The target is 5-carboxymethyl-2-hydroxymuconate Delta-isomerase from Streptomyces.

Target sequence: MPHLVLEYSGNVRDSFDPTAVLAEVHTALTTAGGFRPQDFKSRAVRLDTYAVGDGSREQSFANLDVRTFAGKSPETKAALAEAALAVLTRAFAQTMSETSCDVSVQVTELDRASYARARSEHA

Starting nanobody, numbered sequentially along the chain: QVQLVETGGGLVQAGGSLRLSCAASGNIFSAYQSGWFRQAPGKQRELVAAITNNGDTYYADSVKGRFTISRDNTKGSVYLQMNSLKPEDTAVYYCAALIKIPRGIFEQYWGRGTQVTVSS

Predicted structure:
């Protein structure tokens, strides 16, 4: 763990490689939060159906959900959110300059008692 | 409201150098991230360089080794030193800053831009 979910409205203007953006987020979170790079499971979803504010199509958003186990300090969670936000503001810069754009990051804590995992590994 | 003002643009011959400066109304020293973006006519705005409050720097591949971003914490200014300029660097250059505002929210601010023109 952690699991990352990047969701953004389909009207964003930037032409980025979503995989490259997720890799930058992984680096930022590793530095800020002590995660190991091999533990991330991330996805990016461009949304075809969305509603923003009063329904203006010039409004856009991007949201990153960082799902991690409970037990991090408030200071660490804030640092994680801020570090990821910096990556997103670079990645969505064109959208932020051309539209009313909301970019946000949240840290969602999970209870270890309700988490199960299986994996396979090949050398 | 924070206003960012870019200075130092102009006309320069290929191979030349320019230094861009960005100052804010208020203290830009508190910015979590500051950066430079550029936009040529008919093209998307692209990242040139960024610097975070802890001093980490990021550069577009097209400018690595030629451009250097820096910050003067005493003046609250952000700089872009541009060396070995090429005609392809011709663009409007924008300063950007990610600043914490009340209630723990961050906002991204943009300058009006300064023209850089590199003649062959």
């Amino acid at each position: 763990m952690p699991h990352l979910v990047l969701e953004y409205s389909g009207n964003v203007r930037d032409s980025f490689d979503p995989t490259a953006v997720l890799a930058e987020v992984h680096t930022a979170l590793t530095t800020a939060g002590g995660f190991r790079p091999q533990d991330f499971k991330s996805r990016a979803v461009r949304l075809d159906t969305y509603a923003v504010g009063d329904g203006s199509r010039e409004q856009s958003f991007a949201n990153l959900d960082v799902r991690t186990f409970a037990g991090k300090s408030p200071e660490t969670k804030a640092a994680l959110a801020e570090a990821a936000l910096a990556v997103l503001t670079r990645a969505f810069a064109q959208t932020m300059s051309e539209t009313s754009c909301d970019v946000s990051v949240q840290v969602t804590e999970l209870d270890r008692a309700s988490y199960a995992r299986a994996r396979s590994e090949h050398a | 409201q924070v206003q960012l003002v870019e200075t130092g643009g102009g006309l320069v011959q290929a191979g030349g150098s320019l230094r861009l400066s960005c100052a804010a109304s208020g203290n830009i020293f508190s910015a979590y991230q500051s950066g430079w973006f550029r936009q040529a006519p008919g093209k998307q705005r692209e990242l040139v360089a960024a610097i975070t409050n802890n001093g980490d720097t990021y550069y577009a591949d097209s400018v690595k080794g030629r451009f250097t971003i820096s910050r003067d914490n005493t003046k609250g200014s952000v700089y872009l030193q541009m060396n070995s300029l090429k005609p392809e660097d011709t663009a409007v250059y924008y300063c950007a800053a990610l600043i914490k505002i009340p209630r723990g929210i961050f906002e991204q601010y943009w300058g009006r831009g300064t023209q850089v023109t590199v003649s062959s």

All structures here, and all gains, losses and ties, come from computation rather than measurement.

The starting design is the first baseline. Its CDR1 residue Tyr32 rests on the target's Glu82 and Ala86, and its CDR2 residue Tyr58 on the target's Arg90. What happens on swapping tyrosine 32 to aspartate and tyrosine 58 to alanine?

Result: The variant is a far poorer predicted binder, with no reliable placement on the target. Losing both rings and putting an acid near Glu82 could each contribute. The baseline stays.

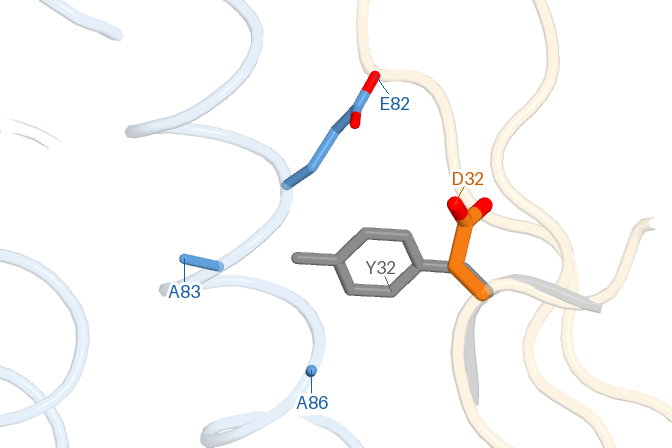
Tyrosine 32 to aspartate, overlaid on the earlier pose by the target's Glu82, Ala83 and Ala86, with the old side chain gray, the new orange and target residues blue. Here and below, any dashes link polar atoms that lie close in one sampled model; only those that persist from model to model count as bonds in the text.

With the binder's Tyr32 still against the target's Glu82 and Ala86, how does tyrosine 32 to leucine fare?

Result: Predicted affinity rises sharply, and Leu32 joins the baseline. It keeps both contacts and adds the target's Leu85. A branched, nonpolar side chain probably fits this stretch of helix more snugly, outweighing the loss elsewhere of hydrogen bonds to the target's Arg13 and Gln94 and of packing on its Met96.

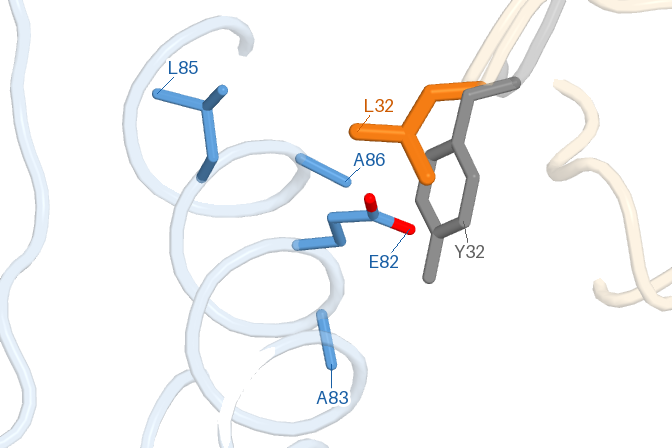
Tyrosine 32 to leucine, with the target's Glu82, Ala83, Leu85 and Ala86.

The binder's Tyr58 lies on the target's Arg90. In CDR3, Leu98 covers the target's Leu85 and Thr89, while Gln108 grazes its Met96. What follows from tyrosine 58 to glutamine, leucine 98 to aspartate and glutamine 108 to tryptophan?

Result: The design ranks much worse and has no dependable pose. Burying an acid against Leu85 is a plausible cost, though the swaps cannot be judged separately. None is kept.

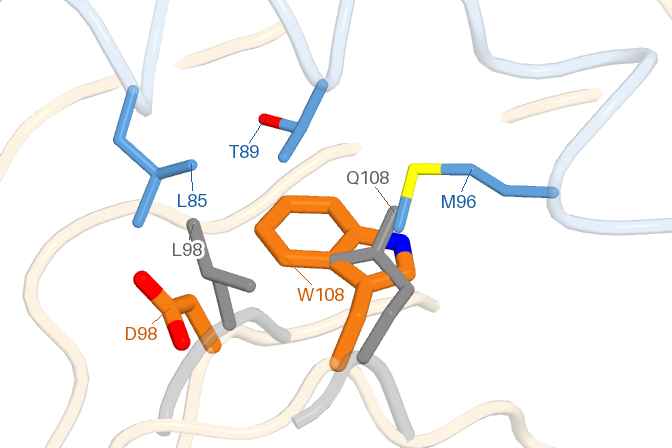
Glutamine 108 to tryptophan and leucine 98 to aspartate, overlaid on the earlier pose by the target's Leu85, Thr89 and Met96.

The binder's Leu32 touches the target's Glu82, Leu85 and Ala86. Given that nearby acid, what does leucine 32 to arginine do?

Result: The modelled interface deteriorates badly, so leucine stays. Arg32 only brushes the target's Glu82, Ala83 and Ala86, forming no salt bridge and leaving Leu85. Nonpolar packing seems to matter more here than an opposite charge.

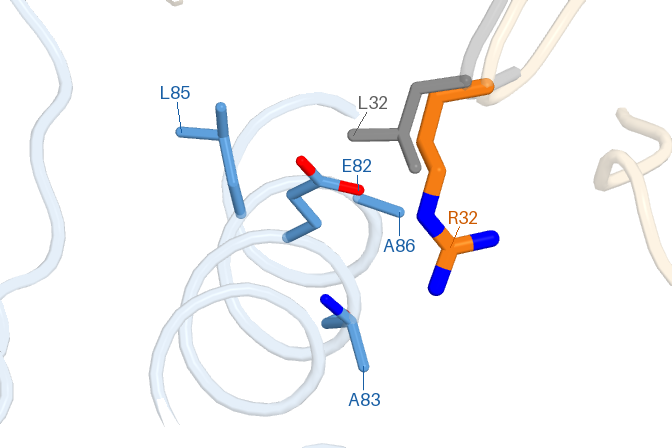
Leucine 32 to arginine, with the target's Glu82, Ala83, Leu85 and Ala86.

In the binder's CDR2, Thr57 has no lasting target contact and Tyr58 meets the target's Arg90; in CDR3, Gln108 skims the target's Met96. How does a step combining threonine 57 to proline, tyrosine 58 to tryptophan and glutamine 108 to isoleucine compare?

Result: It outperforms the baseline in silico, and all three swaps are carried forward. Trp58 stays on Arg90, Ile108 settles against Met96, and Pro57 remains off the target. The binder's Leu47 and Ala50 also gain packing on the target's Ala93 and Arg90, respectively. A broader ring beside arginine and a nonpolar neighbor for methionine both make chemical sense, but the credit belongs to the set.

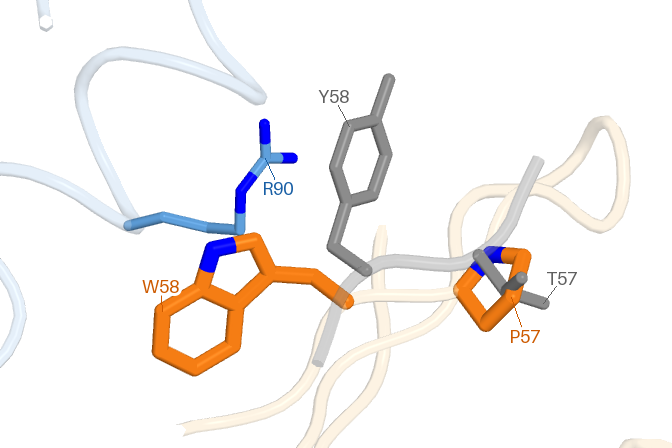
Tyrosine 58 to tryptophan and threonine 57 to proline, with the target's Arg90.

The binder's Leu32 sits on the target's Glu82, Leu85 and Ala86, its Leu98 on the target's Thr89, and its CDR3 residue Lys100 forms a salt bridge with Glu82. What comes of leucine 32 to arginine, leucine 98 to serine and lysine 100 to arginine?

Result: Predicted affinity falls steeply, and no trustworthy pose emerges. Arg32 was already costly alone and may be enough to explain this, leaving the other swaps unjudged. The baseline holds.

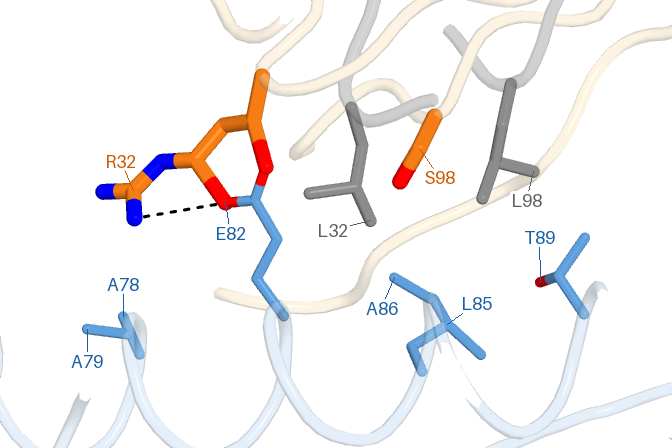
Leucine 32 to arginine and leucine 98 to serine, with the target's Ala78, Ala79, Glu82, Leu85, Ala86 and Thr89.

The binder's small CDR2 residue Ala50 abuts the target's Arg90, and its Ile108 lies against the target's Met96. What is the effect of alanine 50 to tyrosine with isoleucine 108 to leucine?

Result: The pair ranks far worse and is dropped. Tyr50 packs against Arg90 and hydrogen-bonds to it, while Leu108 keeps Met96. However, the binder's Lys100 loses its salt bridge, and the hydrogen bond to the target's Gln94 passes from the binder's Gln44 to the backbone of its Arg45. The added bulk may shift the whole binder, though neither swap is tested alone.

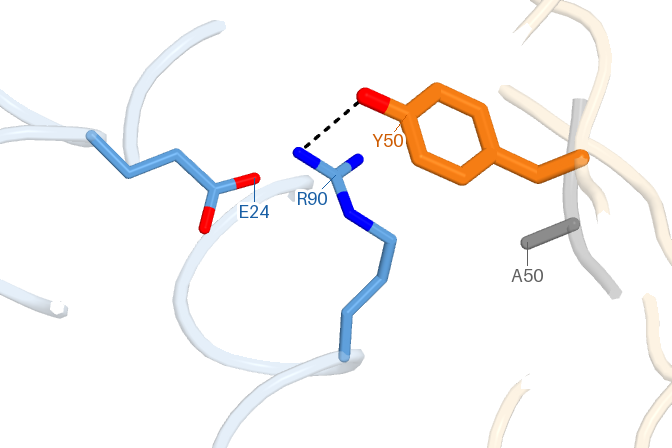
Alanine 50 to tyrosine, with the target's Glu24 and Arg90.

Within CDR3, Lys100 pairs with the target's Glu82, and Pro102 makes no persistent target contact. Where do lysine 100 to arginine and proline 102 to glycine leave the design?

Result: The modelled interface improves, and both swaps enter the baseline. Arg100 keeps the salt bridge and Gly102 stays clear of the target, while the binder's Leu32 slips off the target's Ala86. The contacts do not explain the gain; arginine's broader charged group or a more flexible loop could be responsible.

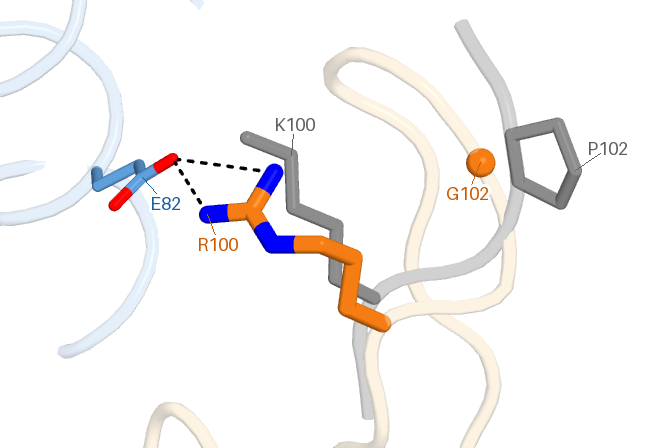
Lysine 100 to arginine and proline 102 to glycine, with the target's Glu82.

Ser30, in the binder's CDR1, has no regular contact with the target. Does serine 30 to glycine make a difference?

Result: The ranking is essentially unchanged, and Ser30 remains. Gly30 does not engage the target either, so the lost hydroxyl probably had little to do there.

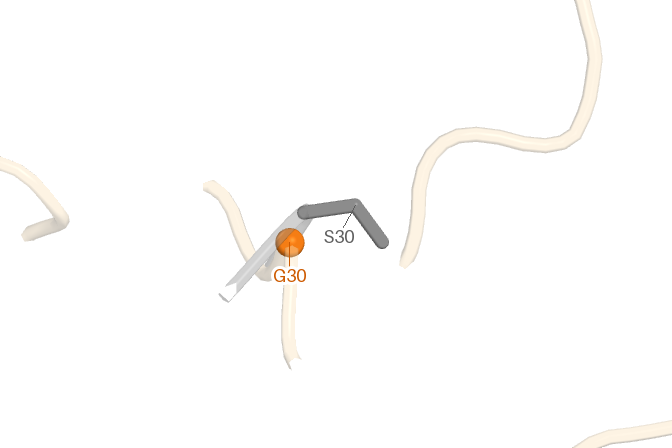
Serine 30 to glycine, with no target residue near enough to draw.

Ile99 lies between two contacting CDR3 residues but has no stable hold on the target itself. What about isoleucine 99 to valine?

Result: Predicted affinity stays about level, and the baseline keeps isoleucine. Val99 is likewise out of contact, and its similar branched shape presumably preserves the loop.

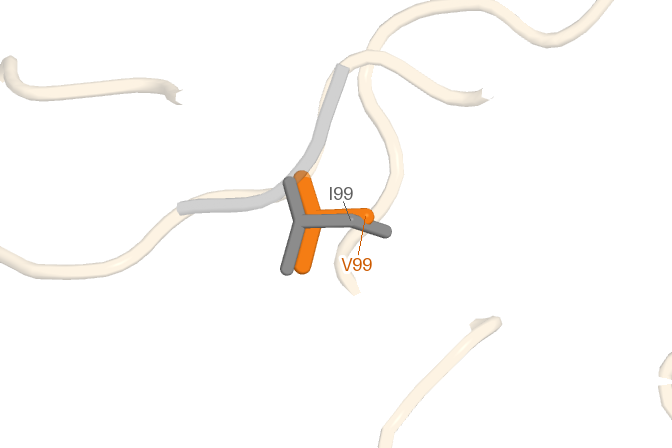
Isoleucine 99 to valine, with no target residue near enough to draw.

The binder's Leu32 now presses on the target's Glu82 and Leu85. How does leucine 32 to asparagine, a swap of similar size, turn out?

Result: This is a much poorer predicted binder, lacking a convincing pose, and it is set aside. A polar amide probably cannot replace leucine's hydrophobic contact, which suggests that size alone is not enough.

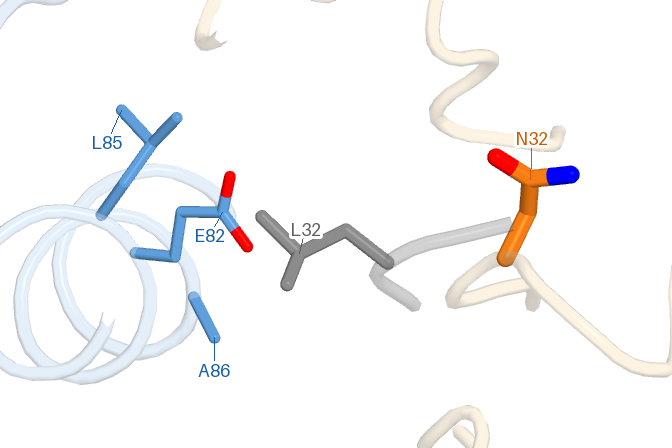
Leucine 32 to asparagine, with the target's Glu82, Leu85 and Ala86.

The binder's Leu32 contacts the target's Glu82 and Leu85, its Ala50 the target's Arg90, and its Leu98 the target's Thr89. How do the all-nonpolar swaps leucine 32 to phenylalanine, alanine 50 to isoleucine and leucine 98 to isoleucine perform?

Result: They underperform in silico and are not adopted. Each keeps its partners, and Phe32 adds the target's Ala86. Yet the binder's Gln33 loses its packing on Ala86 and Arg90 and its hydrogen bond to Arg90. Larger neighbors may be crowding it out, although no single swap can be blamed.

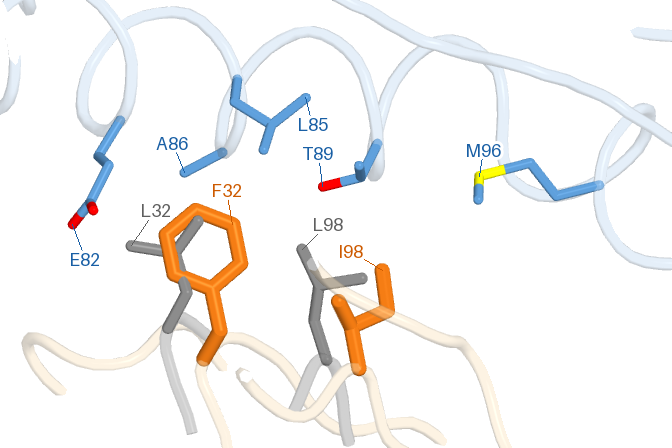
Leucine 32 to phenylalanine and leucine 98 to isoleucine, with the target's Glu82, Leu85, Ala86, Thr89 and Met96.

The binder's Ala50 and Leu98 meet the target's Arg90 and Thr89, respectively, and its CDR3 residue Phe106 leans on the target's Glu82 and Leu85. What happens with alanine 50 to arginine, leucine 98 to arginine and phenylalanine 106 to tryptophan?

Result: The design ranks far below the baseline, which stands, and no credible complex is found. Possible causes include repulsion between Arg50 and the target's Arg90, a buried charge at binder position 98, and overall crowding.

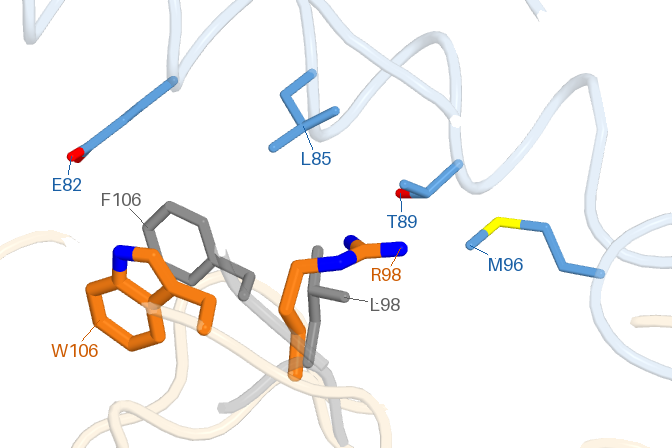
Leucine 98 to arginine and phenylalanine 106 to tryptophan, overlaid on the earlier pose by the target's Glu82, Leu85, Thr89 and Met96.

The binder's Leu98 rests on the target's Thr89. What does leucine 98 to phenylalanine do by itself?

Result: The two designs rank about equally, so leucine is retained. Phe98 keeps Thr89 and reaches the target's Met96, and the binder's Leu32 regains the target's Ala86. There appears to be room for a ring, but extra contact brings no clear predicted benefit.

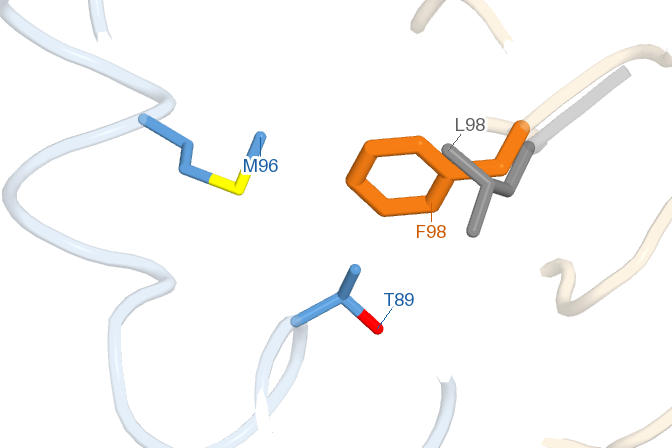
Leucine 98 to phenylalanine, with the target's Thr89 and Met96.

Neither Phe29 nor Ser30 in the binder's CDR1 consistently touches the target. How does a step with phenylalanine 29 to serine and serine 30 to glycine fare?

Result: The modelled interface is neither clearly better nor worse, and the baseline is unchanged. Both new residues stay off the target, which likely explains why even losing a ring matters so little.

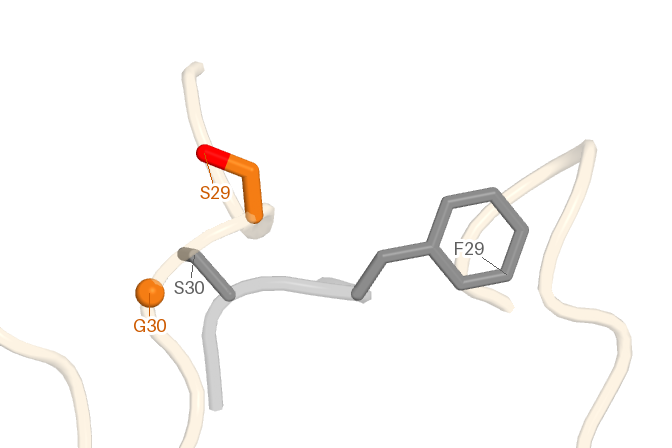
Phenylalanine 29 to serine and serine 30 to glycine, with no target residue near enough to draw.

The binder's Trp58 lies against the target's positively charged Arg90. What does tryptophan 58 to aspartate bring?

Result: Predicted affinity falls, and tryptophan stays. Asp58 forms a salt bridge with Arg90 but also sits close to the target's negative Glu24. Although some contacts appear elsewhere, the binder's Leu32, Gln33 and Leu47 lose their links to the target's Leu85, Thr89 and Ala93, respectively. Repulsion and lost ring packing probably outweigh the new charge pair.

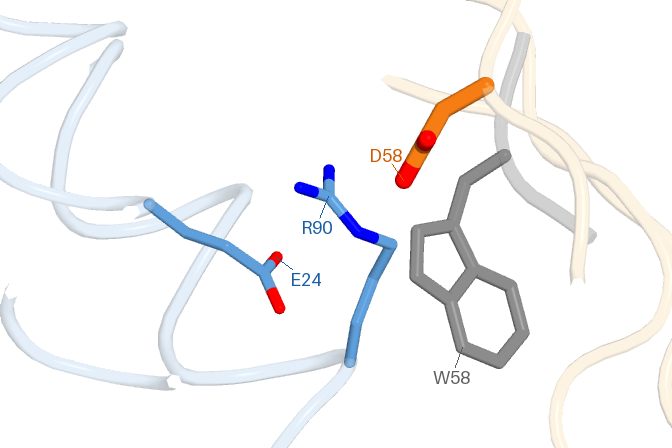
Tryptophan 58 to aspartate, with the target's Glu24 and Arg90.

The binder's CDR2 residue Thr52 lightly touches the target's Ala86 and Arg90, Arg100 bridges to the target's Glu82, and Phe106 covers Glu82 and the target's Leu85. What follows from threonine 52 to tyrosine, arginine 100 to lysine and phenylalanine 106 to glutamate?

Result: The variant underperforms heavily in silico and is discarded. Tyr52 packs on Ala86 and hydrogen-bonds to Arg90, but Lys100 and Glu106 are both out of steady contact, and the binder's Leu32 leaves Glu82 and Leu85. Lysine formed the salt bridge in earlier designs, so an acid replacing the ring near Glu82 is a likelier culprit, though it is not isolated.

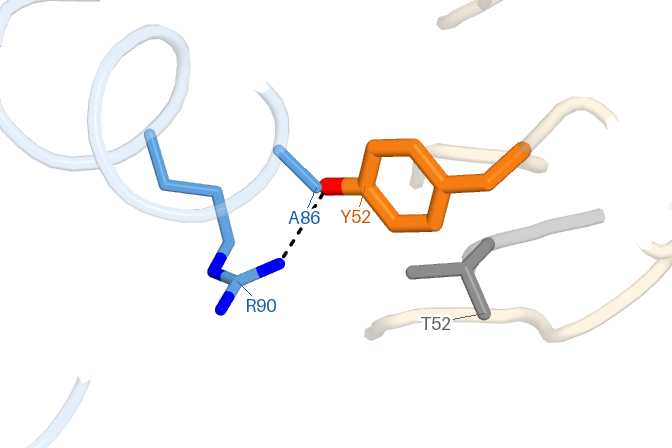
Threonine 52 to tyrosine, with the target's Ala86 and Arg90.

The best design overall carries Leu32, Pro57, Trp58, Arg100, Gly102 and Ile108. It is a far better predicted binder than the start, and its interface is modelled with confidence.

Final sequence: QVQLVETGGGLVQAGGSLRLSCAASGNIFSALQSGWFRQAPGKQRELVAAITNNGDPWYADSVKGRFTISRDNTKGSVYLQMNSLKPEDTAVYYCAALIRIGRGIFEIYWGRGTQVTVSS

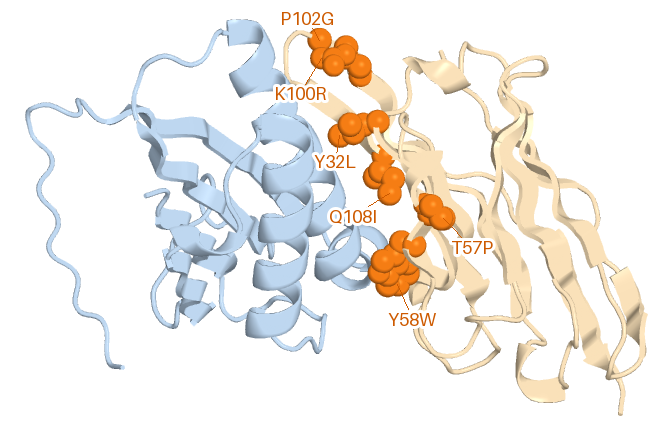
The whole final complex, with the target pale blue, the binder pale orange and side chains that differ from the start as orange spheres.

The predictions favor a binder that covers the target's helical face from Glu82 to Glu98. Around the target's Glu82 and Leu85, they favor nonpolar packing from leucine at binder position 32, the best-supported single choice, alongside Phe106, with Arg100 supplying the salt bridge. The target's Thr89 accepts leucine or phenylalanine at binder position 98.

Around the target's Arg90, the favored arrangement has an aromatic ring at binder position 58, a small residue at 50, and Gln33 hydrogen-bonding to the target's Ala86 backbone, Thr89 and Arg90. Some of these choices were varied only in combination, and Gln33 not at all. The binder's framework residues Phe37, Gln44, Leu47 and Trp110, also unvaried, extend the interface over the target's Ala93, Gln94, Ser97 and Glu98.

The predictions disfavor charged or small polar residues at binder position 32 and an acid at 58, near the target's Glu24. More tentatively, they disfavor bulk at binder position 50, polar or charged residues at 98, and an acid at 106. The swaps tried at binder positions 29, 30 and 99 make little predicted difference.